Client: Which surface of the HEPN domain protein from Methanobrevibacter curvatus does this nanobody cover?

Target: MEQYETSINRSYYAVFHVANALLVKKGIRTKTHSGTISEFGKQYVNLDNFEKEIFNIFPNLEEIREDVDYDVFNTVNEIKADKSLEKAEIFIGECRRFL

Starting nanobody: QVQLVESGGGLVQPGGSLRLSCAASGSSSSNPILGWYRQAPGKQRELVAHITSSGFTIYADSVKGRFTISRDNAKNTVYLQMNSLKPEDTAVYYCNEIRRRGGGILELLGDLEYSWGQGTQVTVSS

Predicted starting complex, target first:
């Protein structure tokens, strides 16, 4: 149970760190998770050609991470953890086009 | 070493259909992410669709409702059913595999292996 919550958090933070690295490459720094998501969407989806449907993984993983934090009965399971990892891998794969 | 072999491309009229397939061989990974990308002349390679081993799918907005990605894990094969084809779908279509070298969830970027097929031409023209 704890390993699945850790895996979901790590999946999100992998995405966050790669996205933040790409923003830093453009000279942009943000202060919040939501600010990073919003600015990444602006800079890479709206102003470049980052795939919108892959970008949507970013806010989705943030939402999943928040749900895990509020879940007192640990309803997170292996399926949710596996899906989060797969989503992160797809997002990071798209990020490689911009490095 | 993974080898990805695409098939099913060809010439089709607008409104027609094609089914692409891609067989993967030589992979030891049990949970690869499979996908299709395309590249038109003079343009960057772009996403068409991904499918994960768990069945999660992503489609580019331009193909939603017209294209369907599927996989047969027993055959290590990914398919792309393309319906209602348009001239703007004309491109070389590439099969893609993403897999982890290890089993860890924090081994990102440097531990992801990306494999590409040689591509199959799809031409939509009247």
């Amino acid at each position: 149970m704890e390993q699945y919550e850790t895996s979901i958090n790590r999946s999100y933070y992998a995405v966050f760190h790669v996205a933040n690295a790409l923003l830093v490459k453009k000279g942009i720094r943000t202060k919040t998770h939501s600010g990073t998501i919003s600015e990444f969407g602006k800079q890479y989806v709206n102003l470049d050609n980052f795939e919108k449907e892959i970008f949507n993984i970013f806010p989705n993983l943030e939402e999943i991470r928040e749900d895990v934090d509020y879940d007192v009965f640990n309803t997170v399971n292996e399926i949710k953890a596996d899906k989060s990892l797969e989503k992160a891998e797809i997002f990071i794969g798209e990020c490689r086009r911009f490095l | 070493q993974v080898q990805l072999v695409e098939s099913g491309g060809g010439l089709v009229q607008p409104g027609g259909s094609l089914r692409l397939s891609c067989a993967a061989s030589g992979s030891s990974s049990s949970n690869p992410i499979l996908g299709w990308y395309r590249q038109a002349p003079g343009k960057q390679r772009e996403l068409v669709a991904h499918i994960t081993s768990s069945g999660f799918t992503i489609y580019a907005d331009s193909v939603k409702g017209r294209f369907t990605i599927s996989r047969d894990n027993a055959k290590n094969t990914v398919y792309l059913q393309m319906n209602s084809l348009k001239p703007e779908d004309t491109a070389v279509y590439y099969c893609n595999e993403i897999r982890r070298r290890g089993g860890g969830i924090l081994e990102l970027l440097g531990d992801l292996e990306y494999s590409w097929g040689q591509g199959t031409q799809v031409t939509v023209s009247s």

Consultant: A mostly helical patch, where the target's nonpolar I54, I90 and I92 lie among charged E53, E86, E89 and R96. All structures and outcomes here are computed, not measured. Numbering is sequential along each chain, not an antibody scheme. Each trial mutates the best nanobody so far, called the parent, and is compared with it.

Client: Does the F56H, R100N and L109F variant bind more strongly or more weakly?

Consultant: Far more weakly, by prediction. In the parent, F56 rests against target K87 and I90, R100 forms a salt bridge with target E89, and L109 meets target V18 and I92. Neutral asparagine cannot keep that bridge, but the variant has no reliable pose to show what fails.

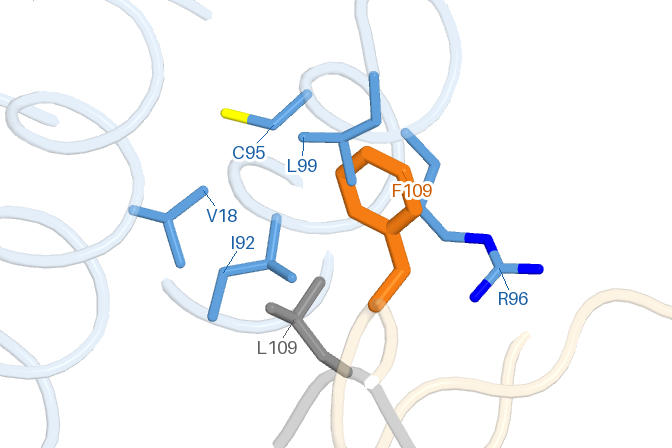
L109F overlaid on the parent's pose, with the old side chain gray, the new one orange and target residues, including V18 and I92, blue. Each close-up shows one of several predicted models, with close polar atoms joined by dashes; only those that persist from model to model count as bonds in the text.

Client: How would you describe the impact of T52Q, F56Y, L109F and Y114W?

Consultant: Strongly negative, the prediction says. The parent's T52 hydrogen-bonds to target E86, and its Y114 lies over target G93 and R96. Every replacement is larger, so crowding is plausible, though no dependable complex emerges.

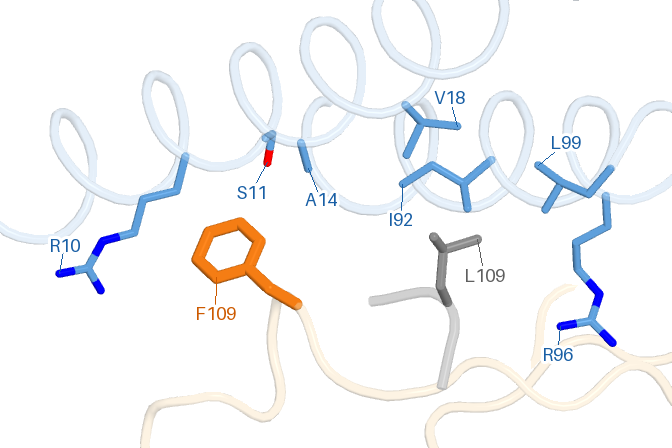
L109F overlaid on the parent's pose, near target A14, V18 and I92.

Client: With L106I and L112I, does binding drop?

Consultant: No, it is predicted to hold steady. Binder residue 106 leaves target R10 for a patch including A14, L85 and I92. Binder residue 112 loses target I92 but gains a backbone hydrogen bond to R96, while binder S53 loses one to target E86. These exchanges may cancel, and the parent stays.

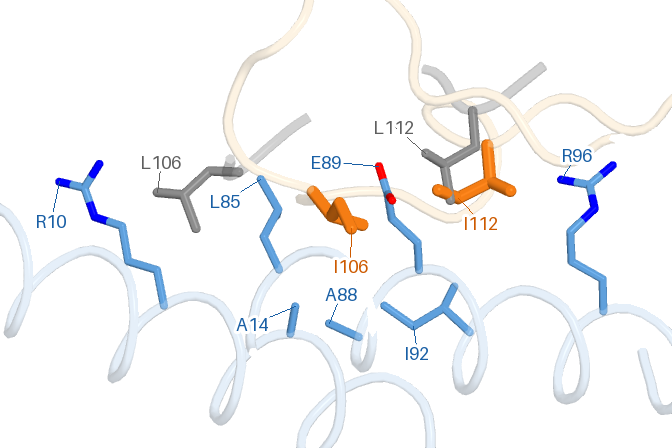
L106I and L112I with target R10, A14, E89, I92 and R96.

Client: Pick the word for T52H, R100I and I105L: stronger or weaker?

Consultant: Weaker, by a wide predicted margin. The binder gives up the hydroxyl that bonds to target E86 and the charge that pairs with E89, and alters a side chain touching target R10. Losing partners for both carboxylates could explain it, but the new contacts are uncertain.

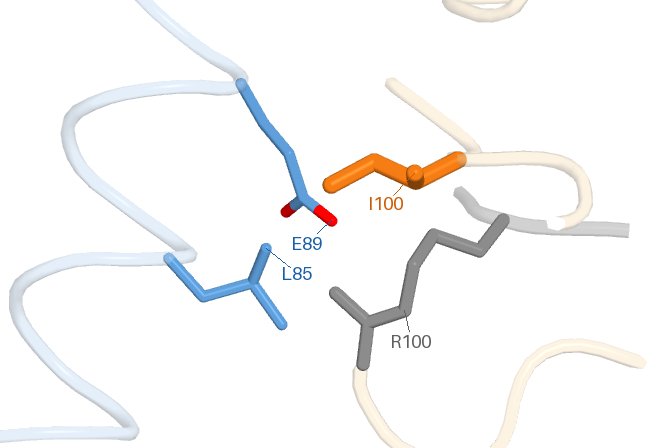
R100I overlaid on the parent's pose, beside target L85 and E89.

Client: What impact do I33P, I98F and L109P have?

Consultant: A heavily negative one is expected. The parent's I33 sits against target E86, E89 and I90, its I98 grazes E89, and its L109 meets V18 and I92. Prolines restrict the backbone and phenylalanine adds bulk, but with no trustworthy pose the cause stays open.

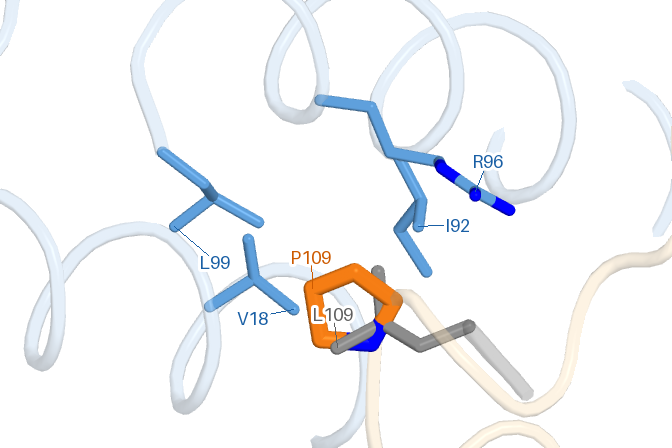
L109P with target V18, I92, R96 and L99.

Client: Judge E107S with Y114I: does binding drop?

Consultant: No, predicted binding climbs sharply, and this becomes the parent. Binder residue 107 has no stable contact before or after, and I114 meets target G93 and R96 as tyrosine does. Binder L112 gains a backbone hydrogen bond to target R96, while binder K64 stops packing against target E53. A smaller side chain may help CDR3 settle, but neither mutation is tested alone.

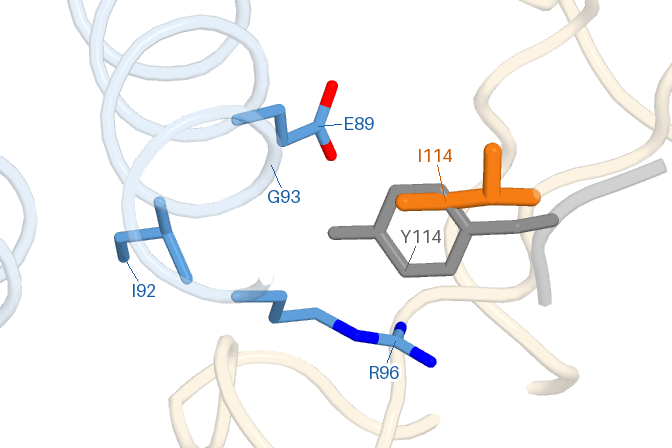
Y114I with target G93 and R96.

Client: Stronger or weaker with S54T, I105G and L109P?

Consultant: Stronger, as modelled, and all three carry forward. Binder T54 keeps the hydrogen bonds to target E86 and, with an extra methyl, adds packing against K83 and E86. In this parent, L109 touches target R96 and L99; proline reaches V18 and I92 too. Binder residue 105 has no lasting contact either way. Evidently L109P is tolerated in different company.

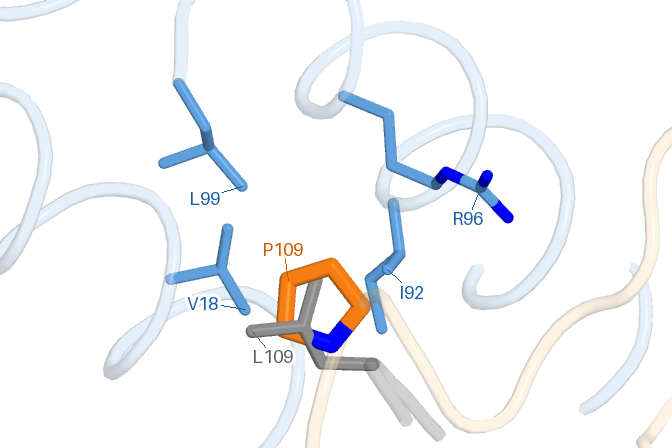
L109P beside target V18, I92, R96 and L99.

Client: How would you describe the effect of T52A, I58L and L106V?

Consultant: Negligible, by prediction, so the parent stays. Binder A52 touches target E86 without the hydrogen bond, L58 trades target I57 and I90 for I54, and V106 keeps target A14 but loses L85 and E89. A new backbone hydrogen bond between binder D61 and target E53 may compensate.

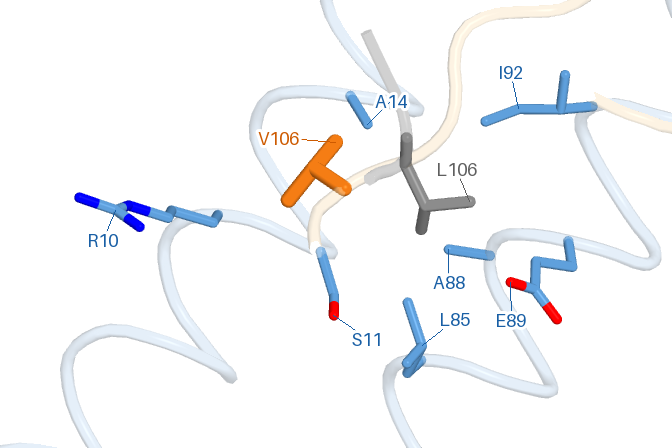
L106V with target A14, L85 and E89.

Client: Does binding fall with I33L and P109T?

Consultant: Yes, computed binding falls steeply. Binder residue 33 loses target I90. Binder T109 loses target V18 and I92 and only brushes R96 and L99. Nearby binder leucines gain contacts, apparently too little to replace that nonpolar fit.

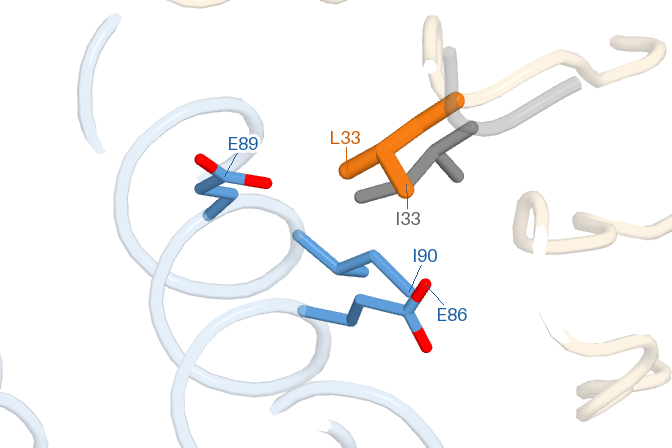
I33L with target E86, E89 and I90.

Client: R100Y with I114Y: stronger or weaker?

Consultant: Much weaker is the prediction, with no settled pose. Tyrosine at binder position 100 cannot form the salt bridge to target E89, and the other tyrosine reverses part of an earlier gain, beside target R96. Either could matter.

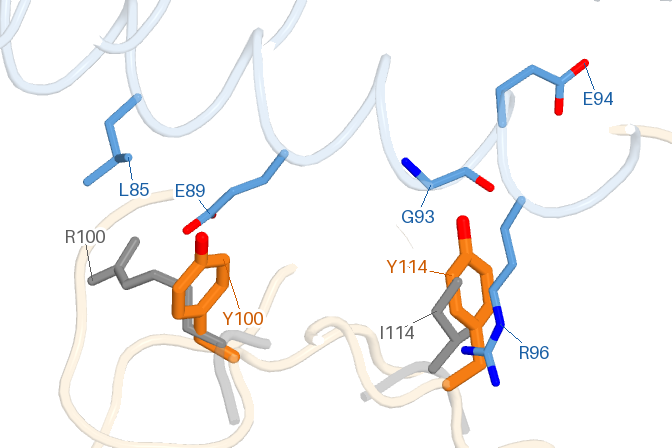
I114Y and R100Y with target L85, E89 and R96.

Client: What is the impact of S53T, F56L, L112D and I114Y?

Consultant: Very negative, as modelled. The parent's S53 bonds to target E86, its F56 covers K87 and I90, and its I114 touches R96. Aspartate replaces a leucine lying against target E89 and I92, inviting charge repulsion. That is an inference, since the variant cannot be placed reliably.

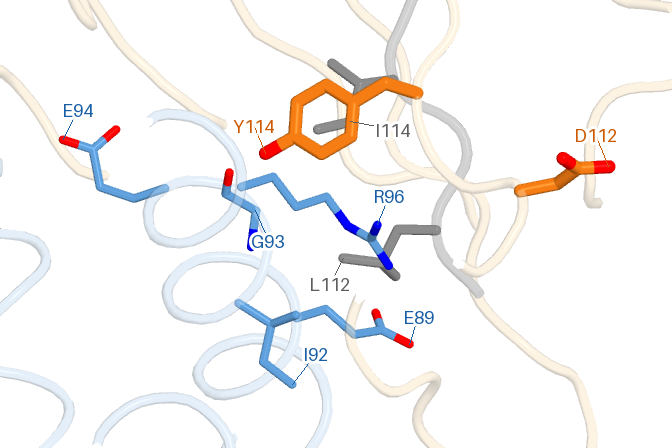
I114Y and L112D with target E89, I92 and R96.

Client: Judge S30P, L34R, I58L and L108G: does binding drop?

Consultant: No, it is expected to climb, making this the parent. Binder L58 again trades target I57 and I90 for I54, while binder residues 30 and 34 still make no steady contact. Binder G108 now skims target V18 and I92, and binder L106 gains target I92. Glycine may make room for CDR3, but the contacts do not single out a cause.

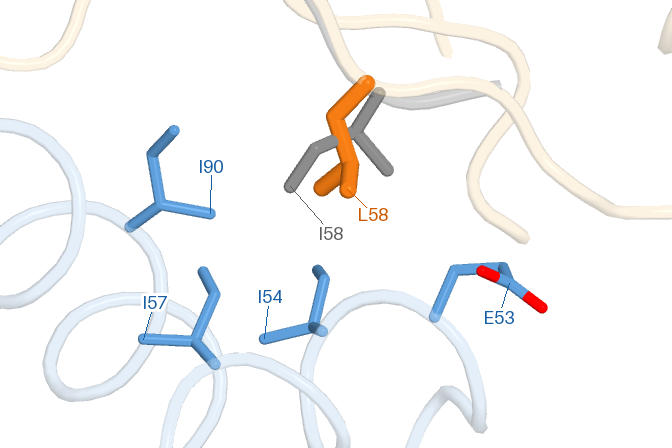
I58L with target E53, I54, I57 and I90.

Client: Is binding stronger or weaker with I33T and L58F?

Consultant: Far weaker, by prediction. Binder T33 keeps target I90 but loses E86 and E89. Binder F58 moves from target E53 and I54 to I57 and I90, while binder F56 loses I90, suggesting that the two rings compete for space.

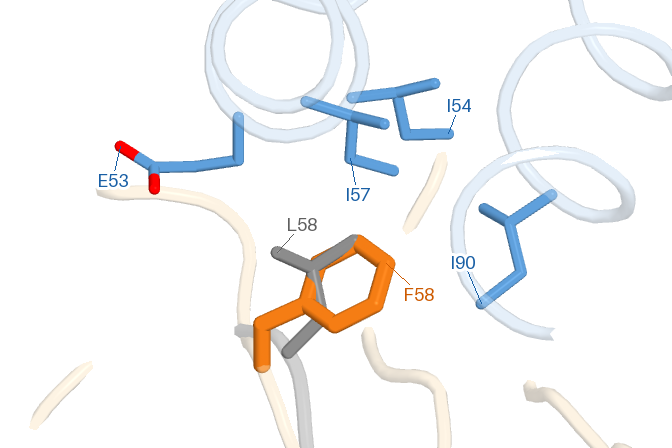
L58F with target E53, I54, I57 and I90.

Client: How do H50V, F56Y and I98R affect binding?

Consultant: Very negatively, as computed. Binder V50 and Y56 keep their predecessors' partners around target I90, but binder residue 98 goes from grazing target E89 and I90 to pressing on G93. The pose shifts, binder L47 loses its backbone hydrogen bond to target E51, and binder T54 loses packing against target D82 and K83. The long arginine might be displacing the nanobody.

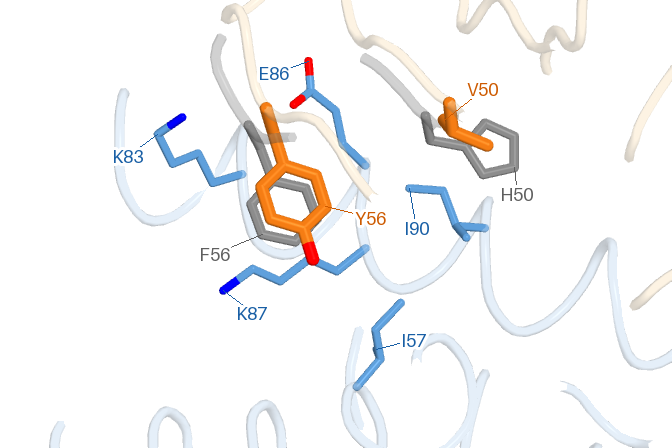
F56Y and H50V with target K87 and I90.

Client: Does binding drop with F56L and L112K?

Consultant: Yes, a large drop is predicted, and no credible pose remains. The binder loses its ring against target K87 and I90 and puts a charge beside target I92. Both charges tried at binder position 112 accompany losses, suggesting a nonpolar preference, although both trials also contain F56L.

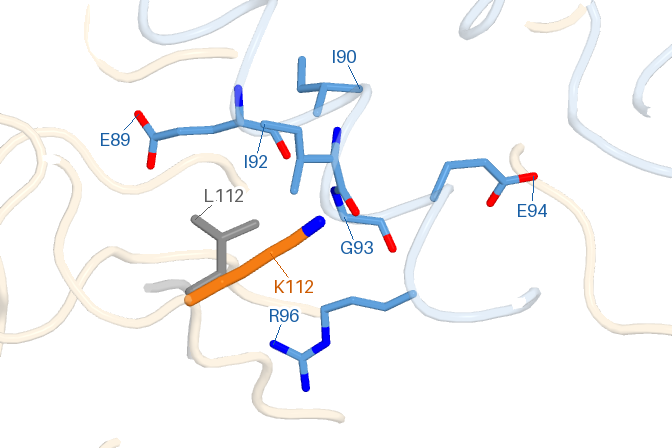
L112K overlaid on the parent's pose, near target E89, I92 and R96.

Client: Stronger or weaker for F56I, Y59W, R100K and L112S?

Consultant: Much weaker, the prediction says, with the placement unresolved. Lysine keeps the charge facing target E89, but the binder loses the ring against target I90 and the leucine against I92. The parent's Y59 only brushes target E53. Lost nonpolar packing is one plausible reading.

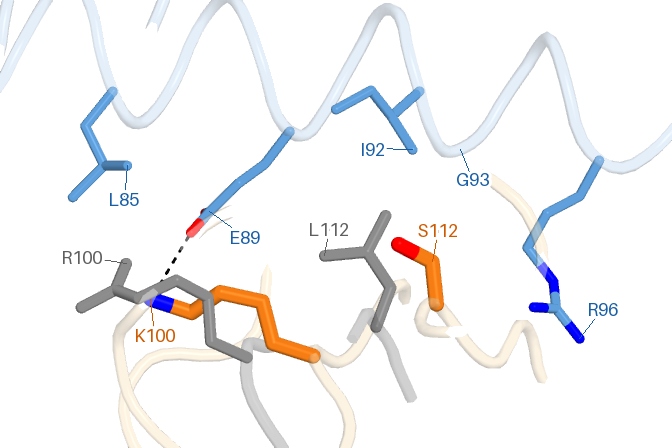
L112S and R100K with target L85, E89 and I92.

Client: Which design comes out best overall?

Consultant: The one carrying S30P, L34R, S54T, I58L, I105G, E107S, L108G, L109P and Y114I. It is predicted to bind far better than the start, with a confidently modelled interface.

Its sequence: QVQLVESGGGLVQPGGSLRLSCAASGSSSPNPIRGWYRQAPGKQRELVAHITSTGFTLYADSVKGRFTISRDNAKNTVYLQMNSLKPEDTAVYYCNEIRRRGGGGLSGPGDLEISWGQGTQVTVSS

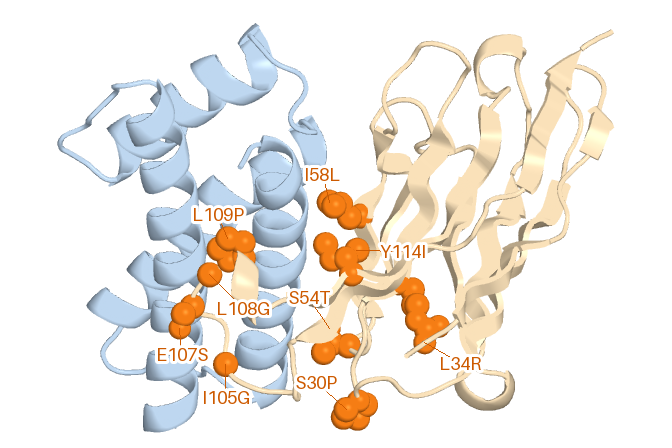
The whole final complex, with the target pale blue, the binder pale orange and side chains that differ from the start as orange spheres.

Client: What does this target want from a binder?

Consultant: The predictions favor polar partners for its glutamates: small hydroxyl residues at binder positions 52 to 54 around target E86, and arginine at 100 against target E89. Alanine appears tolerable at binder position 52. Around target I90, they favor the binder's I33, H50 and F56, with leucine or isoleucine at 58 near target E53. Along target I92 and R96, they favor nonpolar CDR3 residues: L106, P109, L112 and I114.

They argue against charged or polar side chains at binder position 112, aromatic bulk at 58, 109 or 114, and replacing the binder's I33, F56 or R100. Because every trial combines mutations, each of these preferences remains an inference.